The target was 7,8-dihydroneopterin aldolase from unclassified Acidobacteriota, possibly a single domain of the protein.

Target sequence: MTDRVFVSGLELYCIIGVNDWERHVLQKVRIDLEMEADCRTAGASDSLAAALDYRAVAKHVQSLVEGSTYRLVEALAERLAAEVLAHFPAVSAVTVRVAKPGAVRFAEAVGVEIRRSREGGA

Starting nanobody, numbered sequentially along the chain: QVQLQESGGGLVQAGGSLRLSCKASGIIFRFTTTTWYRQAPGKERELVALIGRLGNTYTVDSVKGRFTISRDNVQNTVYLEMNNLKPEDTAVYYCNALRQRDGAHYWGQGTQVTVSS

This is the structural model for those sequences.
Amino acid sequence: MTDRVFVSGLELYCIIGVNDWERHVLQKVRIDLEMEADCRTAGASDSLAAALDYRAVAKHVQSLVEGSTYRLVEALAERLAAEVLAHFPAVSAVTVRVAKPGAVRFAEAVGVEIRRSREGGA
Amino acid sequence: QVQLQESGGGLVQAGGSLRLSCKASGIIFRFTTTTWYRQAPGKERELVALIGRLGNTYTVDSVKGRFTISRDNVQNTVYLEMNNLKPEDTAVYYCNALRQRDGAHYWGQGTQVTVSS
């Protein structure tokens, strides 16, 4: 199955980074999610009950990020992937991109992109 | 014009408690990430606690278990409850609101907390 539901360009502020100054400054992060889920039933029925609730996903992610203080974007990304899979059973796999816009001179952004699935090891 | 007003500071003995308040006009705390900072003489300003838009909170390790941040959406006020105060907590405490829509920061003027031994 390759259907995907997405939430793009969530701009949130949190504590992120290893440097001493970063532990005291709210930095912008940009979060992108792509969630593998079967969209056929919702598409065929035009039924809200059959659709993955991307608003609920976005709200859950906001809550996790705005209170987070991870040192590494990898750790934040892992937590977000784990929480999406744990709280949204219809999602078979999630790709999470966590970016720090403007964190490196002359780069638009730096960050990490990970994919995790509930299939027990992949 | 966004204005933040801190109150509740003062002189207190070690082991005592204070509750700081930050009241806002021109901005609604429910739509911000609100942070308490403190700055002791000769030191850099440091983050103490924050509360996010959905009510999630964080406190730094040095005050964890002693300080609690909370928000009253009806009064548009954020609080910092400080218990078991220590002389090293002596500082000016500042309220900051970050408006998520544009990343703008708004600061109060600060309130002095002095903890005597």

Nothing here was measured: every structure and every effect on binding is a computed prediction.

The first design carried R53T in the nanobody's CDR2. R53 had leaned on target E66, forming a salt bridge and a backbone hydrogen bond with it. The design scored above the starting sequence. T53 kept the backbone bond and added hydrogen bonds to target Q62 and E66, while binder L54 reached target Q62 and binder Q100 bonded to the backbone of target E11. A short hydroxyl side chain may suit this spot better than a long, flexible cation. R53T became part of the parent sequence, on which later mutations were made.

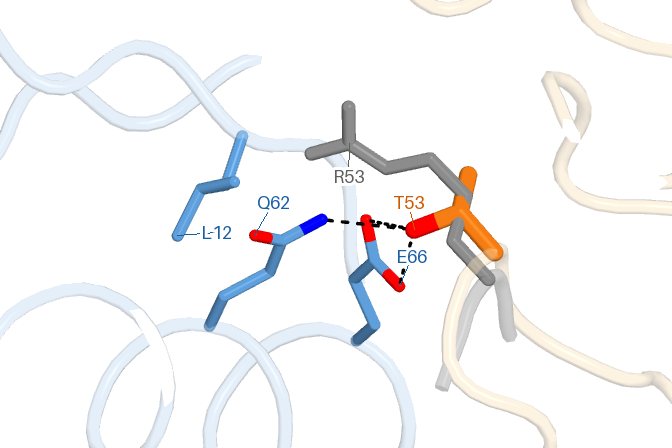
R53T beside target Q62 and E66, with the old side chain in gray, the new one in orange and target residues in blue. Only one of the repeated predictions is pictured each time, with dashes for its possible hydrogen bonds; a bond that most other predictions lack is treated as absent in the text.

N56E changed a CDR2 residue that hydrogen-bonded to the backbone of target S63 and touched S63 and E66. It was predicted to impair binding. E56 still bonded to S63, but no longer to its backbone, and the bond from binder Q100 to target E11 disappeared. Glutamate lacks asparagine's amide donor, and its charge may be unwelcome near target E66.

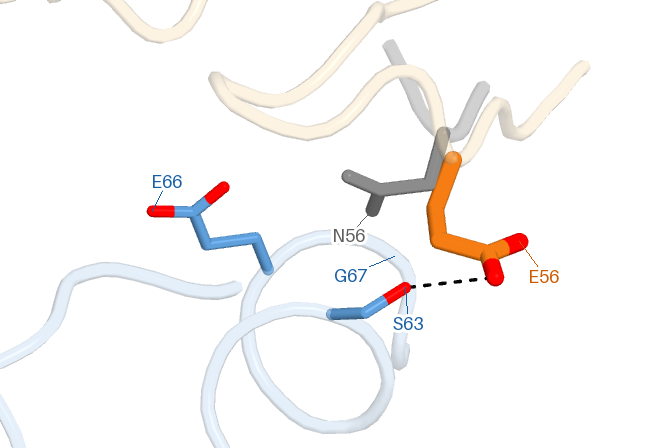
N56E with target S63, E66 and G67.

In CDR2, L54 rested against Q62 and S63 on a target helix. The L54F design underperformed the parent sequence in silico. F54 met the same residues, and binder Q100 lost its bond to target E11. The contacts explain little, though a rigid ring may fit the helix surface less well than leucine.

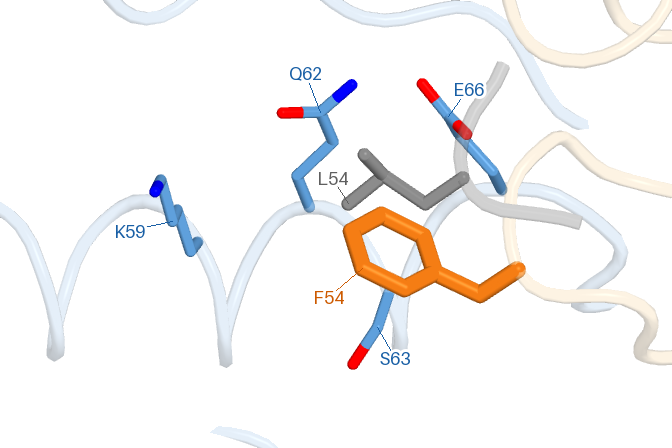
L54F with target K59, Q62, S63 and E66.

Y58D replaced a CDR2 tyrosine that lay against target I15 and T69. The design scored far below the parent sequence, and the complex could not be modelled reliably. A small, charged aspartate is probably a poor substitute for a ring covering nonpolar surface.

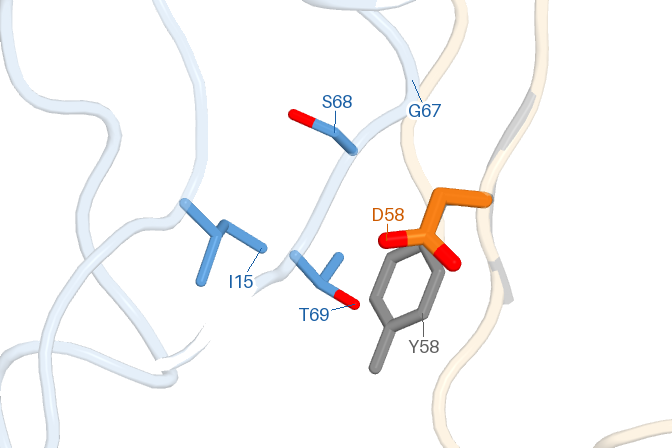
Y58D laid onto the parent's pose, with target I15, G67, S68 and T69.

T33Y enlarged a CDR1 residue whose only contact was target L26. This design was a better predicted binder than the parent sequence. Y33 spanned target Y13, L26 and E66, and hydrogen-bonded to E66 and the backbone of Y13. Binder L54 gained a backbone bond to target E66 and binder Y58 reached target G67, although Q100 lost its bond to target E11. Tyrosine seems to fill the space while placing its hydroxyl among polar partners. The parent sequence now carried T33Y/R53T.

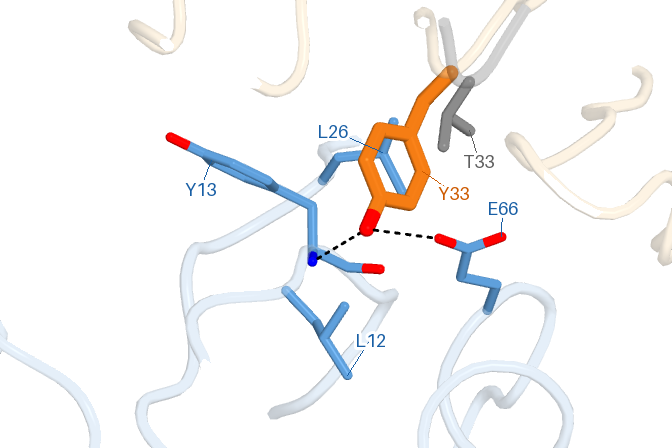
T33Y with target L12, Y13, L26 and E66.

In this parent sequence, Q100 in CDR3 only grazed target E11, L12, Y13, Q62 and E66. Q100P scored about level with it and was not kept. P100 settled against target Y13, and the unchanged outcome suggests that the glutamine had been contributing little.

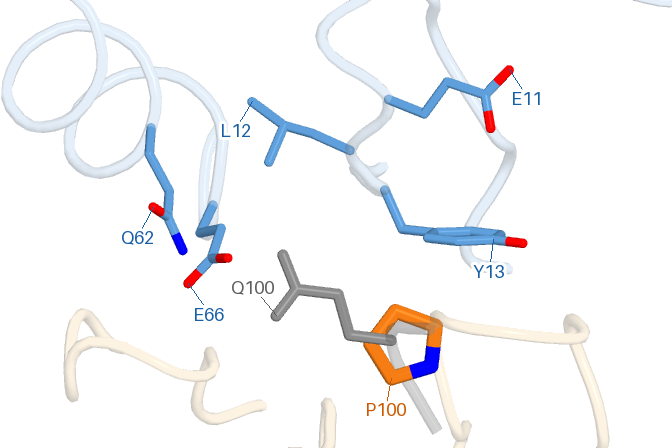
Q100P with target E11, L12, Y13, Q62 and E66.

L98G removed the CDR3 side chain that sat against target Y13 and L26. It was predicted to destabilize the complex severely, and no dependable binding geometry emerged. Glycine would leave this hydrophobic patch uncovered and might also loosen the loop.

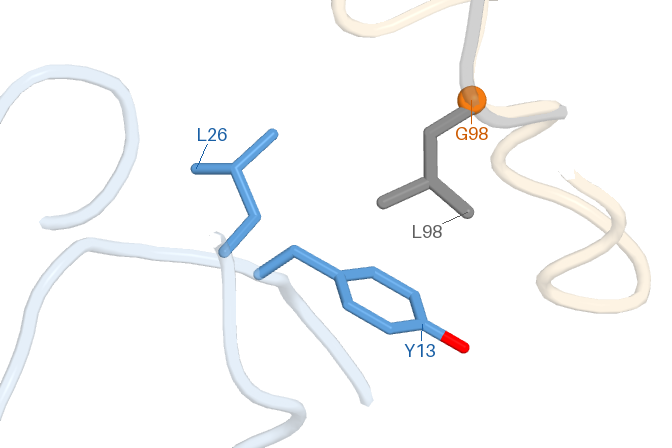
L98G laid onto the parent's pose, with target Y13 and L26.

Y33H put a smaller ring in place of the tyrosine that touched target Y13, L26 and E66 and bonded to Y13 and E66. The design was a much poorer predicted binder. H33 touched the same residues but made neither hydrogen bond, and the return of the bond from binder Q100 to target E11 did not compensate. Histidine probably cannot reach as far as the tyrosine hydroxyl.

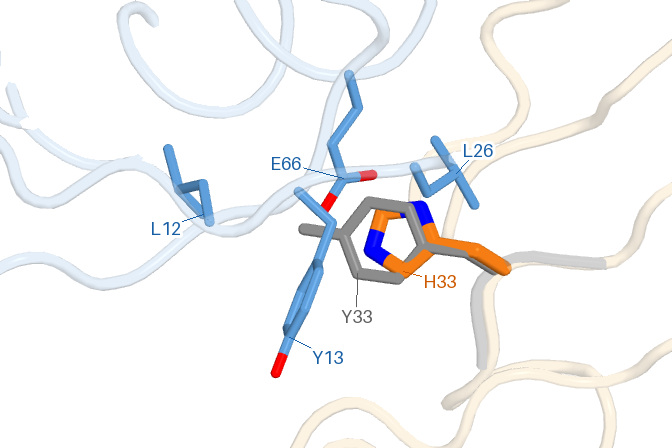
Y33H with target L12, Y13, L26 and E66.

Q100L put a hydrophobic residue where glutamine skimmed target E11 to Y13, Q62 and E66. It scored below the parent sequence. L100 lay against target Y13, as proline had done without penalty, so the contacts do not account for the drop.

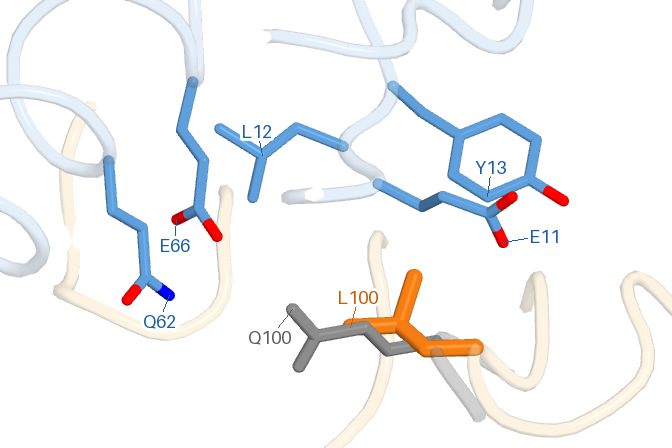
Q100L with target E11, L12, Y13, Q62 and E66.

With Y33W, a larger ring replaced the tyrosine bridging target Y13, L26 and E66. The design underperformed in silico by a wide margin. Yet W33 retained those contacts, hydrogen-bonded to E66 and the Y13 backbone, and also touched target L12. The contacts alone do not explain this; the bulkier indole may have been accommodated only with strain.

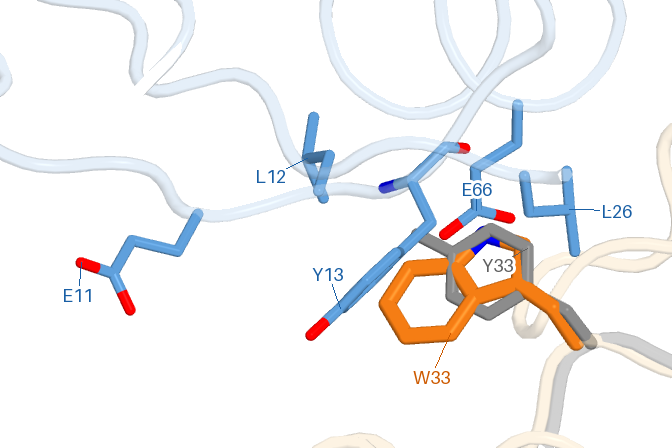
Y33W with target E11, L12, Y13, L26 and E66.

Y33N exchanged the same tyrosine, with its bonds to target Y13 and E66, for a small amide. It was predicted to impair binding, though less than histidine or tryptophan had. N33 only brushed target Y13, L26 and E66, and binder Y58 lost touch with target G67. Together, the variants suggest that tyrosine's particular shape and reach matter more than aromaticity or polarity alone.

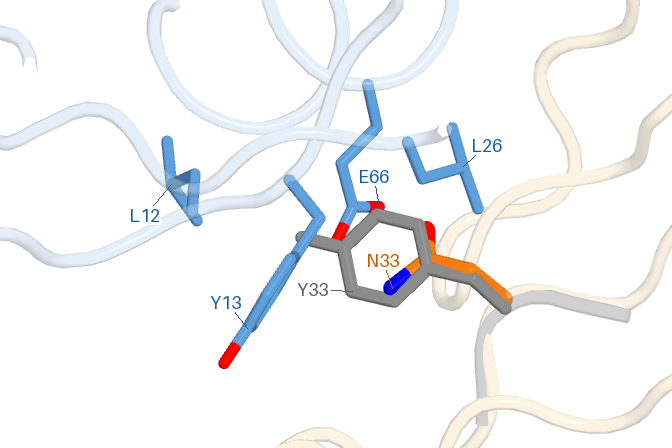
Y33N with target L12, Y13, L26 and E66.

L54E introduced a charge where leucine now lay along target K59, Q62 and S63, with a backbone bond to target E66. The design was a poorer predicted binder than the parent sequence. E54 kept that bond and the Q62 contact but left S63 and K59, forming no salt bridge with the lysine. Binder Y58 also lost target G67. Taken with L54F, this points to a preference for a branched aliphatic side chain.

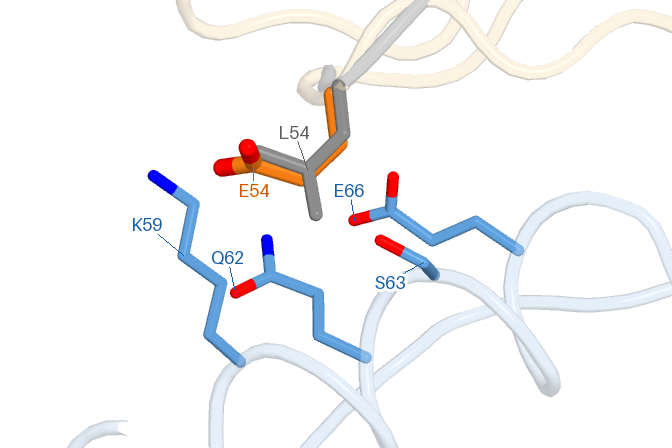
L54E with target K59, Q62, S63 and E66.

N56D swapped amide for carboxylate at the residue that touched target S63 and bonded to its backbone. It scored far below the parent sequence, with no trustworthy model of the complex. Since the two side chains are nearly the same size, the likely causes are the missing donor and the negative charge near target E66.

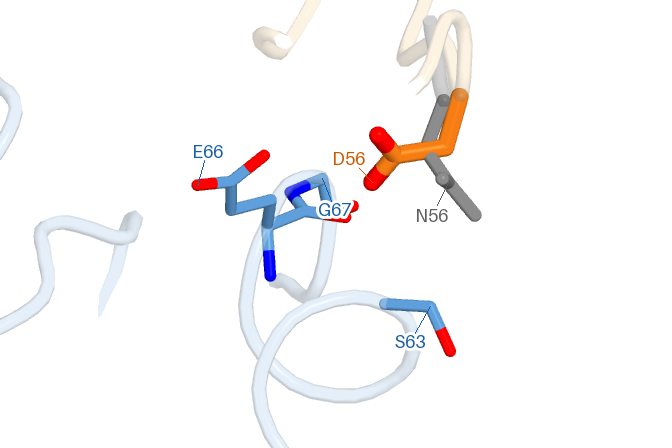
N56D laid onto the parent's pose, with target S63, E66 and G67.

Q100D placed an acid at the position loosely adjoining target E11 to Y13, Q62 and E66. Predicted binding was essentially unchanged, and the parent sequence stayed as it was. D100 made only a faint contact with target Y13, and was perhaps too peripheral for its charge to matter.

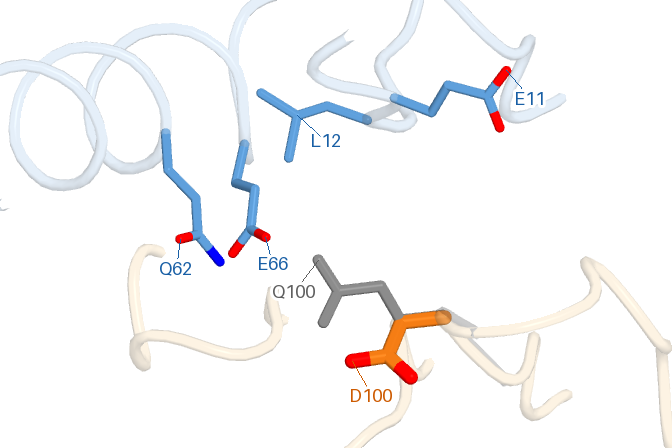
Q100D with target E11, L12, Q62 and E66.

G52S added a side chain to a CDR2 glycine that just reached target E66. The mutation was predicted to destabilize the complex considerably. S52 pressed against E66 and hydrogen-bonded to it, but binder L54 lost target K59 and binder Y58 lost target G67. Even a small side chain may displace the loop here, at a cost greater than the new bond repays.

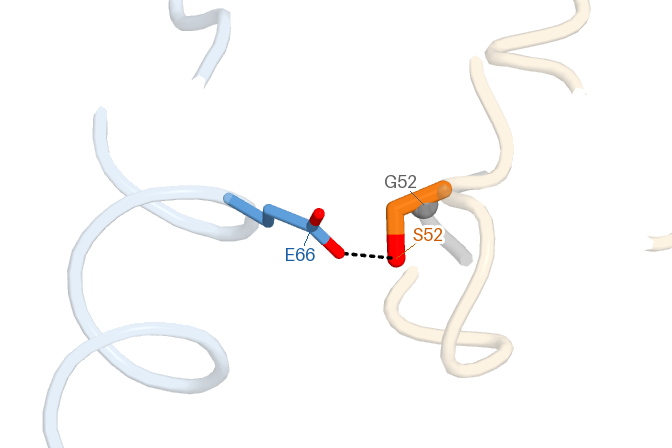
G52S with target E66.

N56W brought a large aromatic residue to the site where asparagine touched target S63 and bonded to its backbone. The design fell far below the parent sequence in silico. W56 lay on target S63 and G67 without the hydrogen bond, while binder T53 no longer sat snugly on target E66 and binder Y58 lost G67. The ring probably crowded its neighbours, and like the acids it did not reproduce the asparagine's backbone bond.

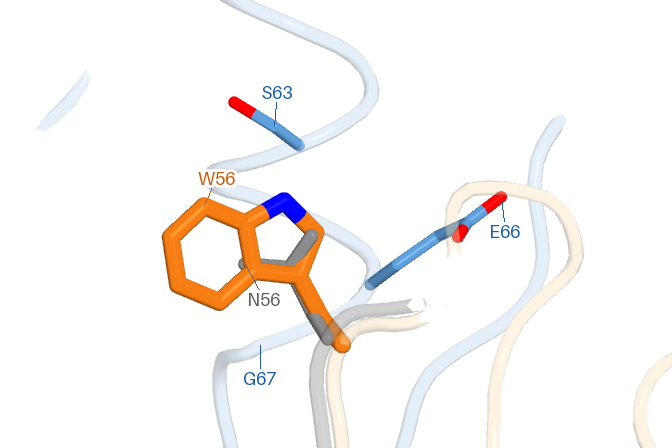
N56W with target S63, E66 and G67.

L50S shortened a CDR2 leucine that contacted target I15. It was predicted to impair binding greatly. S50 had only a marginal contact with target L26. In the framework, binder Y37 and L47 lost their hydrogen bonds to target H24, and L47 came away from target I15; an added bond from binder N56 to target S63 did not make up for this. L50 appears to support the neighbouring framework contacts as well as its own.

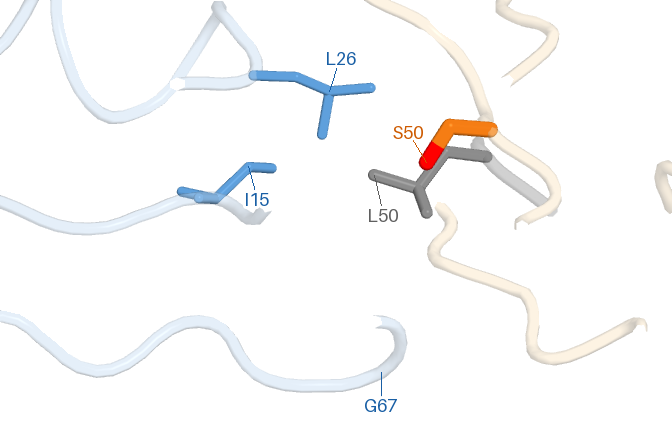
L50S with target I15, L26 and G67.

Q100G removed the side chain that lightly met target E11 to Y13, Q62 and E66. The design scored much like the parent sequence and was not carried forward. G100 scarcely reached target Y13, which again suggests that the interface did not depend on this side chain.

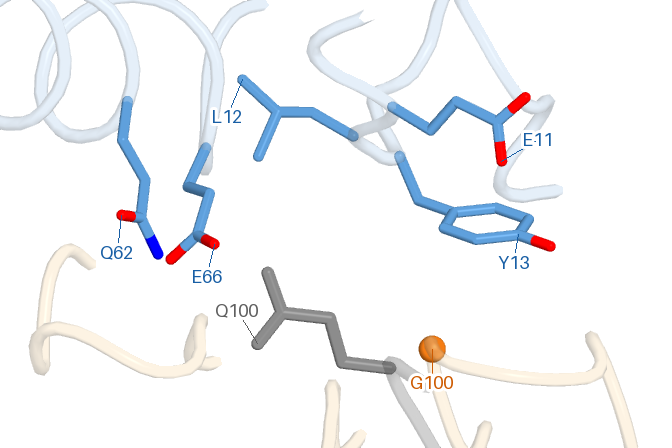
Q100G with target E11, L12, Y13, Q62 and E66.

T35I altered a CDR1 threonine in slight contact with target L26. The design was a far poorer predicted binder, and the nanobody could not be placed on the target with confidence. With no reliable contacts to inspect, the cause is uncertain, but isoleucine may be too large, or the threonine hydroxyl may help the nanobody hold its shape.

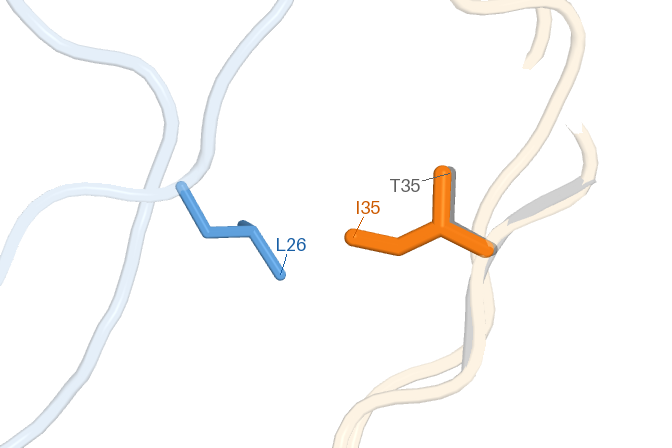
T35I laid onto the parent's pose, with target L26.

The best design overall was T33Y/R53T, which scored far above the starting nanobody and had a confidently modelled interface.

Its sequence: QVQLQESGGGLVQAGGSLRLSCKASGIIFRFTYTTWYRQAPGKERELVALIGTLGNTYTVDSVKGRFTISRDNVQNTVYLEMNNLKPEDTAVYYCNALRQRDGAHYWGQGTQVTVSS

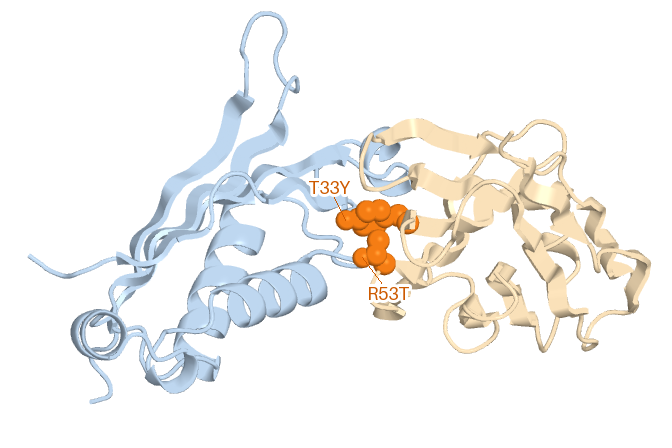
The whole final complex, with the target in pale blue, the nanobody in pale orange and the side chains of T33Y/R53T as orange spheres.

The predictions favored a binder that surrounds target E66 with neutral hydrogen-bonding groups and covers the nonpolar surface of target Y13, I15 and L26. At binder position 33 they favored tyrosine, bridging target Y13, L26 and E66, and at 53 a threonine bonding to target Q62 and E66. Along the target helix from K59 to S63, they preferred leucine at binder position 54 and asparagine at 56, the latter bonding to the S63 backbone. Hydrophobic cover came from binder L98 over target Y13 and L26, and from binder L50 and Y58 around target I15. Framework residues Y37 and L47, which were never varied, held target H24.

The predictions disfavored acids at binder positions 54, 56 and 58, large rings at 54 and 56, histidine, tryptophan or asparagine at 33, and trimming L50 or L98. Binder G52 and T35 were best left small despite their sparse contacts, whereas position 100 tolerated proline, aspartate and glycine, though not leucine. An added contact or hydrogen bond was not in itself enough to improve predicted binding.